An exposed leucine, set in a loop just past a strand, marks this site on the META domain protein of Kingella denitrificans. The starting design, a 67-residue minibinder, pairs its first strand with that target strand and rests its second helix against the leucine. All structures and binding effects here are computed rather than measured, and they may be mistaken.

Target sequence: MNTKILSAIAALMMAAAAPAAQHGMEHAGTQSKQPAPVTHPLHGDWQVRRIQAAAPAAPLTVSIRADGRLTVRGGCNGLSVNYRISGRRLHLSHAMSTLMACPDESLMQADDQIGRALRQTAGYRISGKTLWLLDGRGRKLIETQKQPAQD

Starting binder: DSPDERAQRRWLLDQVRAGALTPLGYEWVDGRFYLIARRDGEVEYYEITESFYHELRREFFAVLRRQ

This is the structural model for those sequences.
Amino acid sequence: MNTKILSAIAALMMAAAAPAAQHGMEHAGTQSKQPAPVTHPLHGDWQVRRIQAAAPAAPLTVSIRADGRLTVRGGCNGLSVNYRISGRRLHLSHAMSTLMACPDESLMQADDQIGRALRQTAGYRISGKTLWLLDGRGRKLIETQKQPAQD
Amino acid sequence: DSPDERAQRRWLLDQVRAGALTPLGYEWVDGRFYLIARRDGEVEYYEITESFYHELRREFFAVLRRQ
Repeated sequence: MNTKILSAIAALMMAAAAPAAQHGMEHAGTQSKQPAPVTHPLHGDWQVRRIQAAAPAAPLTVSIRADGRLTVRGGCNGLSVNYRISGRRLHLSHAMSTLMACPDESLMQADDQIGRALRQTAGYRISGKTLWLLDGRGRKLIETQKQPAQD
Repeated sequence: DSPDERAQRRWLLDQVRAGALTPLGYEWVDGRFYLIARRDGEVEYYEITESFYHELRREFFAVLRRQ
């Protein structure tokens, strides 16, 4: 094991010009196959109310878009992750976040809270205007409330 | 954690403290978590834990504040 073990990852990332920018992911290794713009109850903007039973350290919004992307804003560094829905399961993959200097520790804490919870997310449940993201055992990780379609 | 993993964590922290490695962010895919960093002009990926990423980030910001 070495500090440059990222050959495996580097190989994935070094697929220069490789259109497989969505590794492991969602298939369709071709993005052009995905624009089935079917409205789904998950789509929209969701205000985060709880993360693993705690309040978020700063206001966070989760945007779940029809194009298969889930993004988080309101913290210090944005987080973007691919998602795919299969029944009641929600499959997240290929999460990426940047590291920018951030003077506000609350914003970094909020990033950490939601990033950790999203990494465990495997399902969802919607009731009324409430969306819960769930772990693989059905336990609540993130509780959100729907925002109006326009900000 | 193995001796190799502890040695890697110490090495990464030393590189950050010396200014020889610049953390750029993280990525997780297929259940594995990676630090993305620049060293010697190249972007490199190091498989680490999420908790260590937070520790390494704290050290990096501490270095920046001392400058």

Mutations always refer to the binder. Each variant is made from, and compared with, the best design so far, called the parent.

## Variant 1: L24F

L24F is expected to hurt. In the parent, L24 of the first strand makes a backbone hydrogen bond with target L99, and with phenylalanine there the binder cannot be placed reliably. Either residue could make that bond, so the contact does not explain the loss.

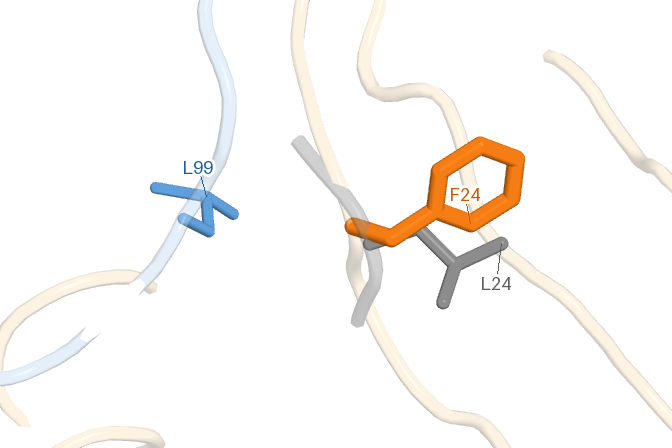
L24F beside target L99, with the old side chain in gray, the new one in orange and the target in blue. The close-ups each come from a single predicted structure, whose polar contacts are dashed; the description keeps to bonds found in a majority of the models.

## Variant 2: F33I/E50V/Y53Q

Predicted binding is weaker with F33I/E50V/Y53Q. In the parent, F33 of the second strand lies against target R119. From the second helix, E50 forms a salt bridge with that arginine and touches target R116, while Y53 grazes target L99. The variant has no dependable pose. Removing aromatic rings and a complementary charge could both matter, but their effects cannot be separated.

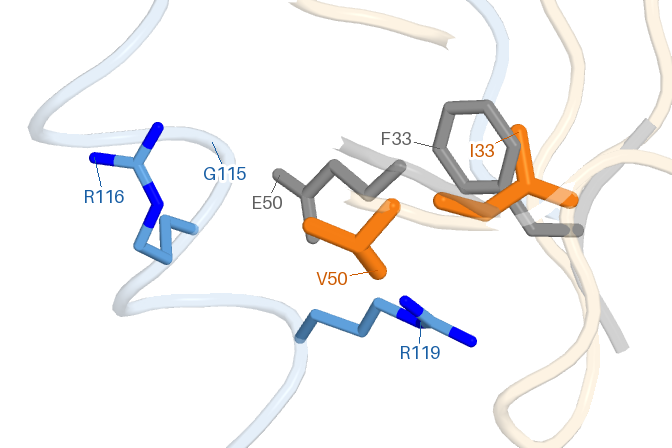
E50V and F33I laid onto the parent's pose, with target G115, R116 and R119.

## Variant 3: L24W/Y45K/E50Y

L24W/Y45K/E50Y is predicted to be harmless, but brings no gain and is not kept. W24 retains the backbone bond to target L99, and K45 in the third strand has no lasting target contact. Y50 gives up the salt bridge but lies against target R116 and R119, hydrogen bonding to the former's backbone. The binder shifts, and its H54 loses a hydrogen bond to target D112. Aromatic rings pack well against arginine, which may offset these losses.

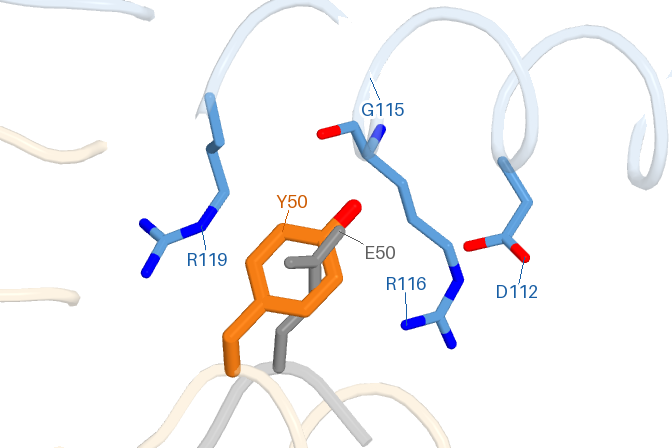
E50Y with target D112, G115, R116 and R119.

## Variant 4: W28L/R57F

The W28L/R57F variant is expected to be a weaker binder. The parent's W28, in the first strand, nestles among target V81, L92, S93, A95 and R119 and makes a backbone bond with A95. Its R57, in the second helix, covers target L99 and forms a salt bridge with target D112. No clear binding mode remains, perhaps because leucine fills less space, phenylalanine cannot pair with aspartate, or both.

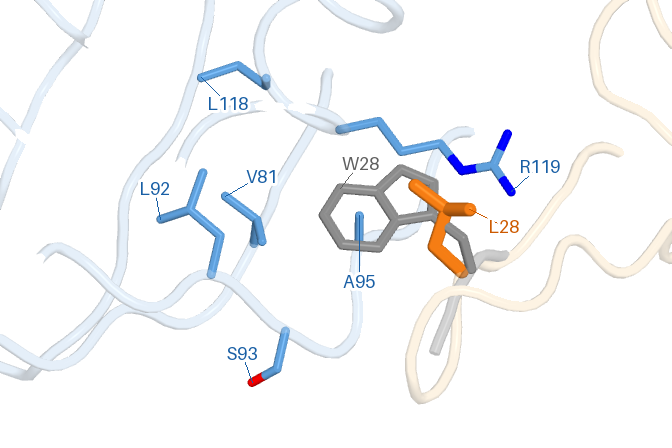
W28L laid onto the parent's pose, with target V81, L92, A95 and R119.

## Variant 5: W28Q/R39W

W28Q/R39W is predicted to be harmful, and the binder's placement becomes uncertain. Glutamine offers a smaller, polar side chain to the largely nonpolar pocket around target V81 and L92, a plausible cause. R39W removes a second-strand positive charge from beside target K4, but its own effect is hidden in the pair.

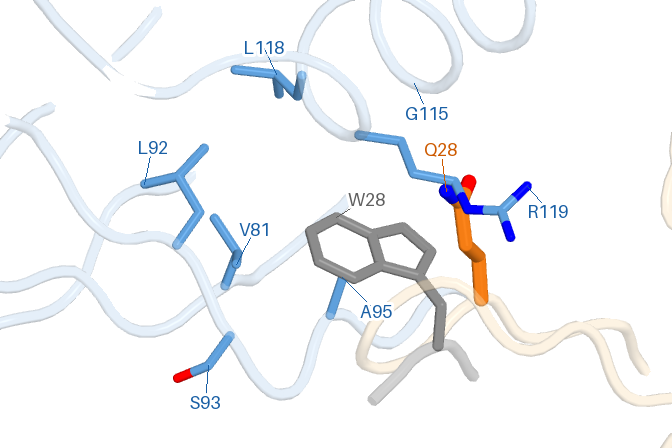
W28Q overlaid on the parent's pose, with target V81, L92, A95 and R119.

## Variant 6: R39Y

With R39Y, predicted binding is essentially unchanged, and the parent stays. The like-charge pairing with target K4 disappears, and tyrosine finds no stable partner. Elsewhere, binder W28 gains contact with target L118, while binder E50 stops packing against target R116. Relieving this repulsion seems to be worth little by itself.

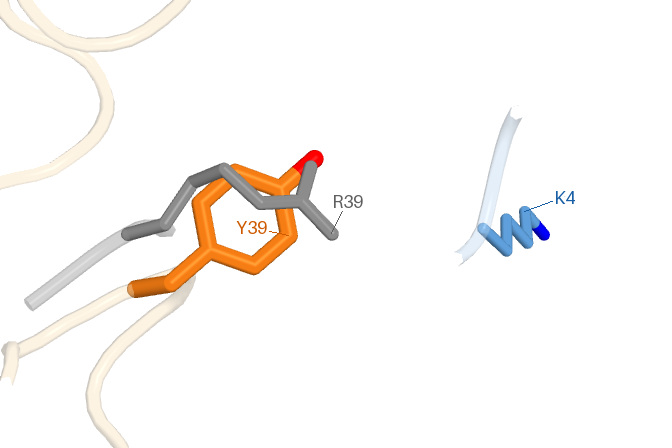
R39Y with target K4.

## Variant 7: I36V/R39Y/D40R

I36V/R39Y/D40R is expected to help, and it becomes the parent. I36 of the second strand only brushes target M96 beforehand, and none of the new residues, including R40 in the following loop, holds a target contact. The binder shifts, losing the packing of E50 against target R116 and the hydrogen bond from H54 to target D112. Since R39Y alone is neutral, the gain presumably needs at least one of the other mutations, though the contacts do not show why.

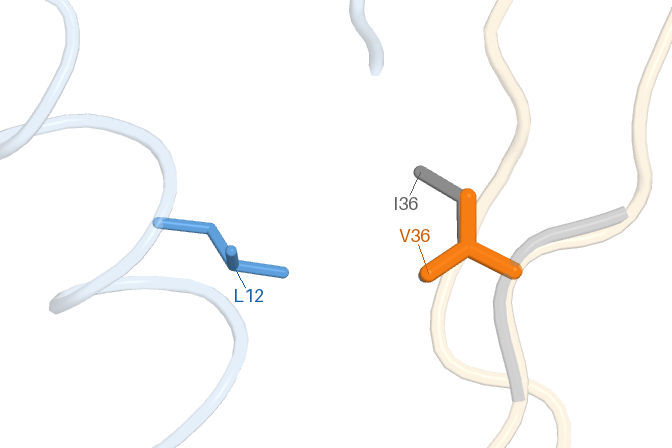
I36V with target L12, the old binder laid onto the new pose.

## Variant 8: Q15L/E27A

Predicted binding is stronger with Q15L/E27A, and both mutations are carried forward. Position 15, in the first helix, has no persistent target contact before or after. In the first strand, A27 still touches target M96 but lacks the glutamate's hydrogen bond to target H94, and the pose moves. A small nonpolar residue may suit the methionine better, although neither mutation is tested alone.

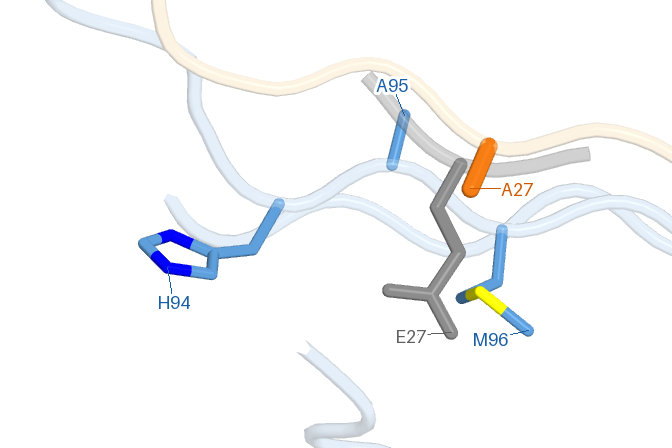
E27A with target H94, A95 and M96.

## Variant 9: G25K/W28Q/F61G

G25K/W28Q/F61G is expected to be a much weaker binder. The parent's G25, in the first strand, skims target S97, T98 and L99, its W28 fills the pocket, and its F61 reaches from the second helix to target L99, M100, A101 and M108. The variant cannot be placed with confidence. Stripping aromatic side chains from both nonpolar patches is a likely cause, and lysine may also crowd the paired strands.

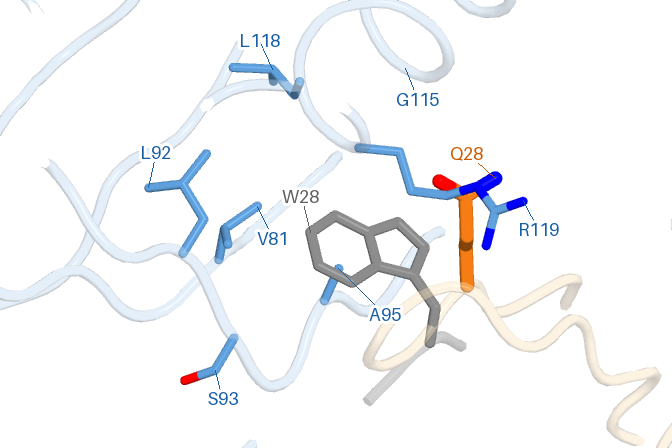
W28Q laid onto the parent's pose, with target V81, L92, L118 and R119.

## Variant 10: V29N

V29N is predicted to be helpful and joins the parent. Valine at this first-strand position simply rests against target H94. Asparagine keeps that contact and adds hydrogen bonds to the histidine's backbone and side chain. The gain probably comes from giving these polar groups a partner with little change in size.

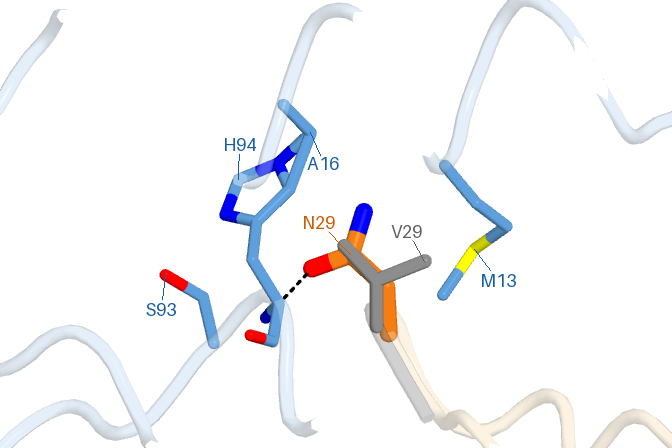
V29N with target M13, A16, S93 and H94, the old binder laid onto the new pose.

## Variant 11: W28R/N29I/Y45R

W28R/N29I/Y45R is expected to hurt badly, and no trustworthy pose emerges. R28 would bring a positive charge into the nonpolar pocket beside target R119, I29 has no polar side chain to bond with target H94, and R45 replaces a ring that lies on target M14 in the parent. Any of these could contribute.

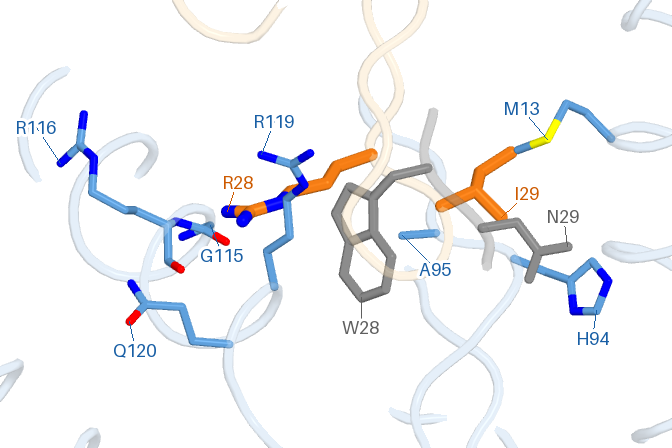
W28R and N29I overlaid on the parent's pose, with target H94, A95, R116 and R119.

## Variant 12: Y53R

Y53R makes predicted binding far weaker and leaves the pose unresolved. The tyrosine only grazes target T98 and L99, too little to explain such a loss. Its ring may support the binder's own fold, or arginine may be unwelcome near target R119. A need for the ring would also fit the earlier variant containing Y53Q.

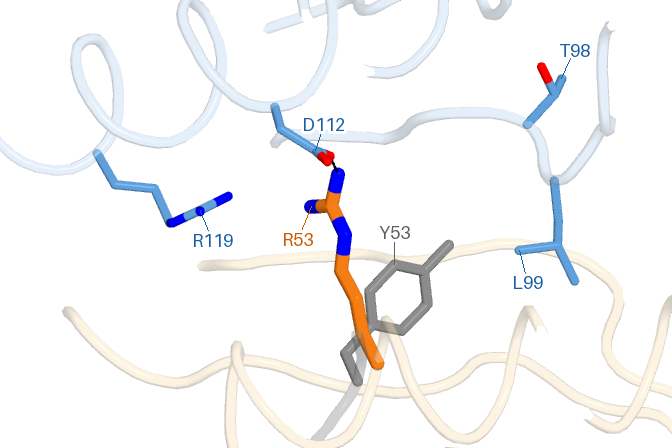
Y53R with target T98, L99, D112 and R119.

## Variant 13: F60Y

The F60Y variant is expected to be a stronger binder and becomes the parent. Both rings pack from the second helix against target L99, and no new hydrogen bond to the target appears, so the contacts leave the gain unexplained. The hydroxyl may simply suit a partly exposed position.

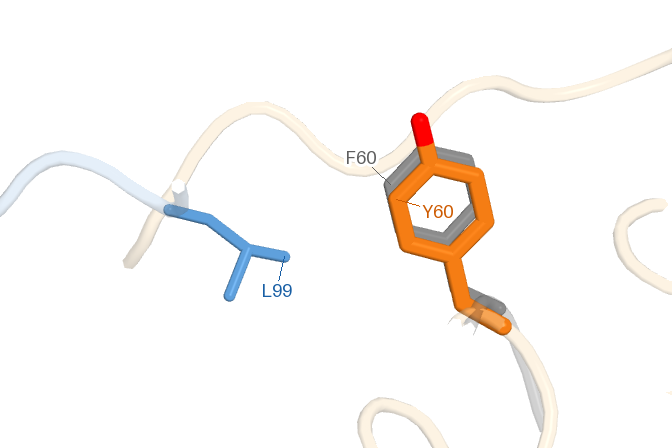
F60Y with target L99.

## Variant 14: D14R

D14R is expected to make little difference and is left out. The pose shifts, but neither residue at this first-helix position engages the target steadily, which may be why reversing the charge is tolerated.

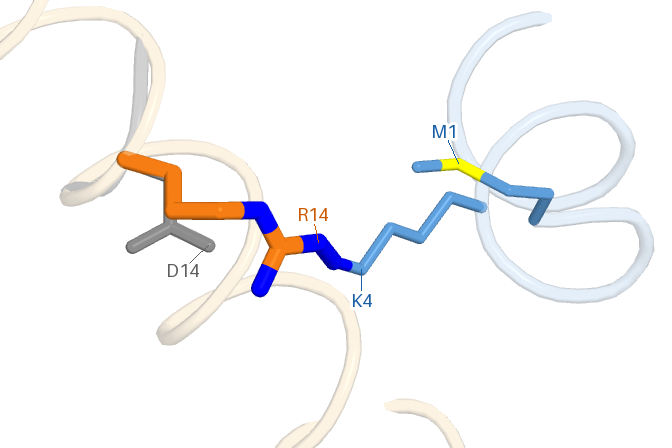
D14R with target M1 and K4, the old binder laid onto the new pose.

## Variant 15: W28L/F61L

W28L/F61L is predicted to be very harmful. In the parent, W28 occupies the pocket at target V81, L92 and L118, and F61 covers the patch around target L99 and M108. With leucines, the binder has no convincing placement. Nonpolar character alone appears insufficient at one or both positions, where a broad, flat ring can cover more surface.

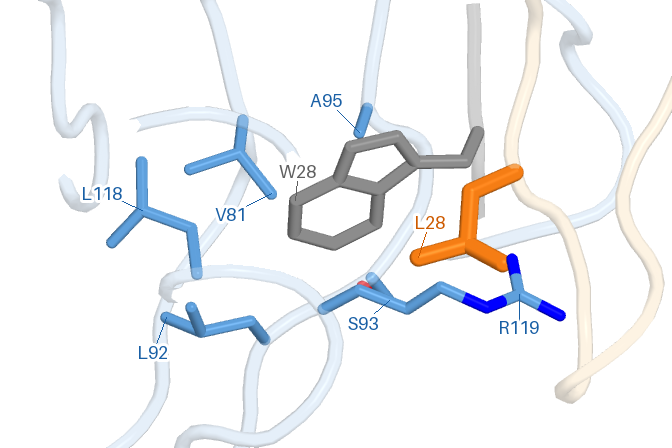
W28L with target V81, L92, A95, L118 and R119.

## Variant 16: N29G/E44L

Predicted binding is weaker with N29G/E44L, so the parent stands. G29 loses the hydrogen bond to the backbone of target H94 and scarcely reaches that residue, while binder W28 loses contact with target V81. In the third strand, L44 touches target I5, where glutamate has no steady partner. The lost bond and glycine's flexibility may outweigh this new contact, though the mutations are not tested separately.

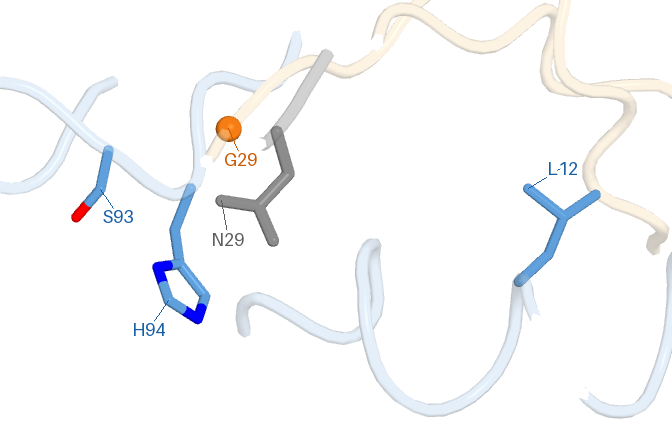
N29G with target L12, S93 and H94.

## The final design and what the target wants

The best design is variant 13, which carries Q15L/E27A/V29N/I36V/R39Y/D40R/F60Y and is expected to be a much stronger binder than the starting design.

Final binder: DSPDERAQRRWLLDLVRAGALTPLGYAWNDGRFYLVARYRGEVEYYEITESFYHELRREYFAVLRRQ

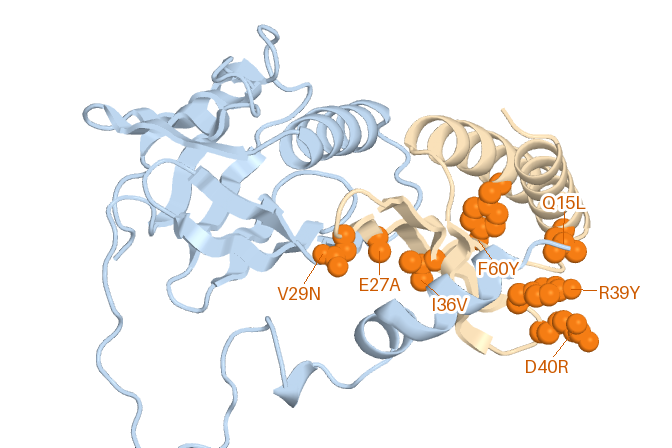
The final complex, with the target in pale blue, the binder in pale orange and the side chains that differ from the start as orange spheres.

The predictions favor a binder strand whose backbone, at positions 24, 26 and 28, pairs with target L99, S97 and A95. On that strand they favor tryptophan at 28 for the pocket by target V81, L92 and L118, and asparagine at 29 to hydrogen bond with target H94.

On the second helix, the favored design surrounds target L99 with the aromatic Y60 and F61 and with R57, which also pairs with target D112. Binder E50 meets target R116 and R119, although tyrosine appears tolerated there in one combination. Binder Y53 is worth keeping despite its light contact.

The predictions argue against phenylalanine at 24 and arginine at 53. They also disfavor every variant that replaces W28, N29, R57 or F61, though those replacements always come with other mutations.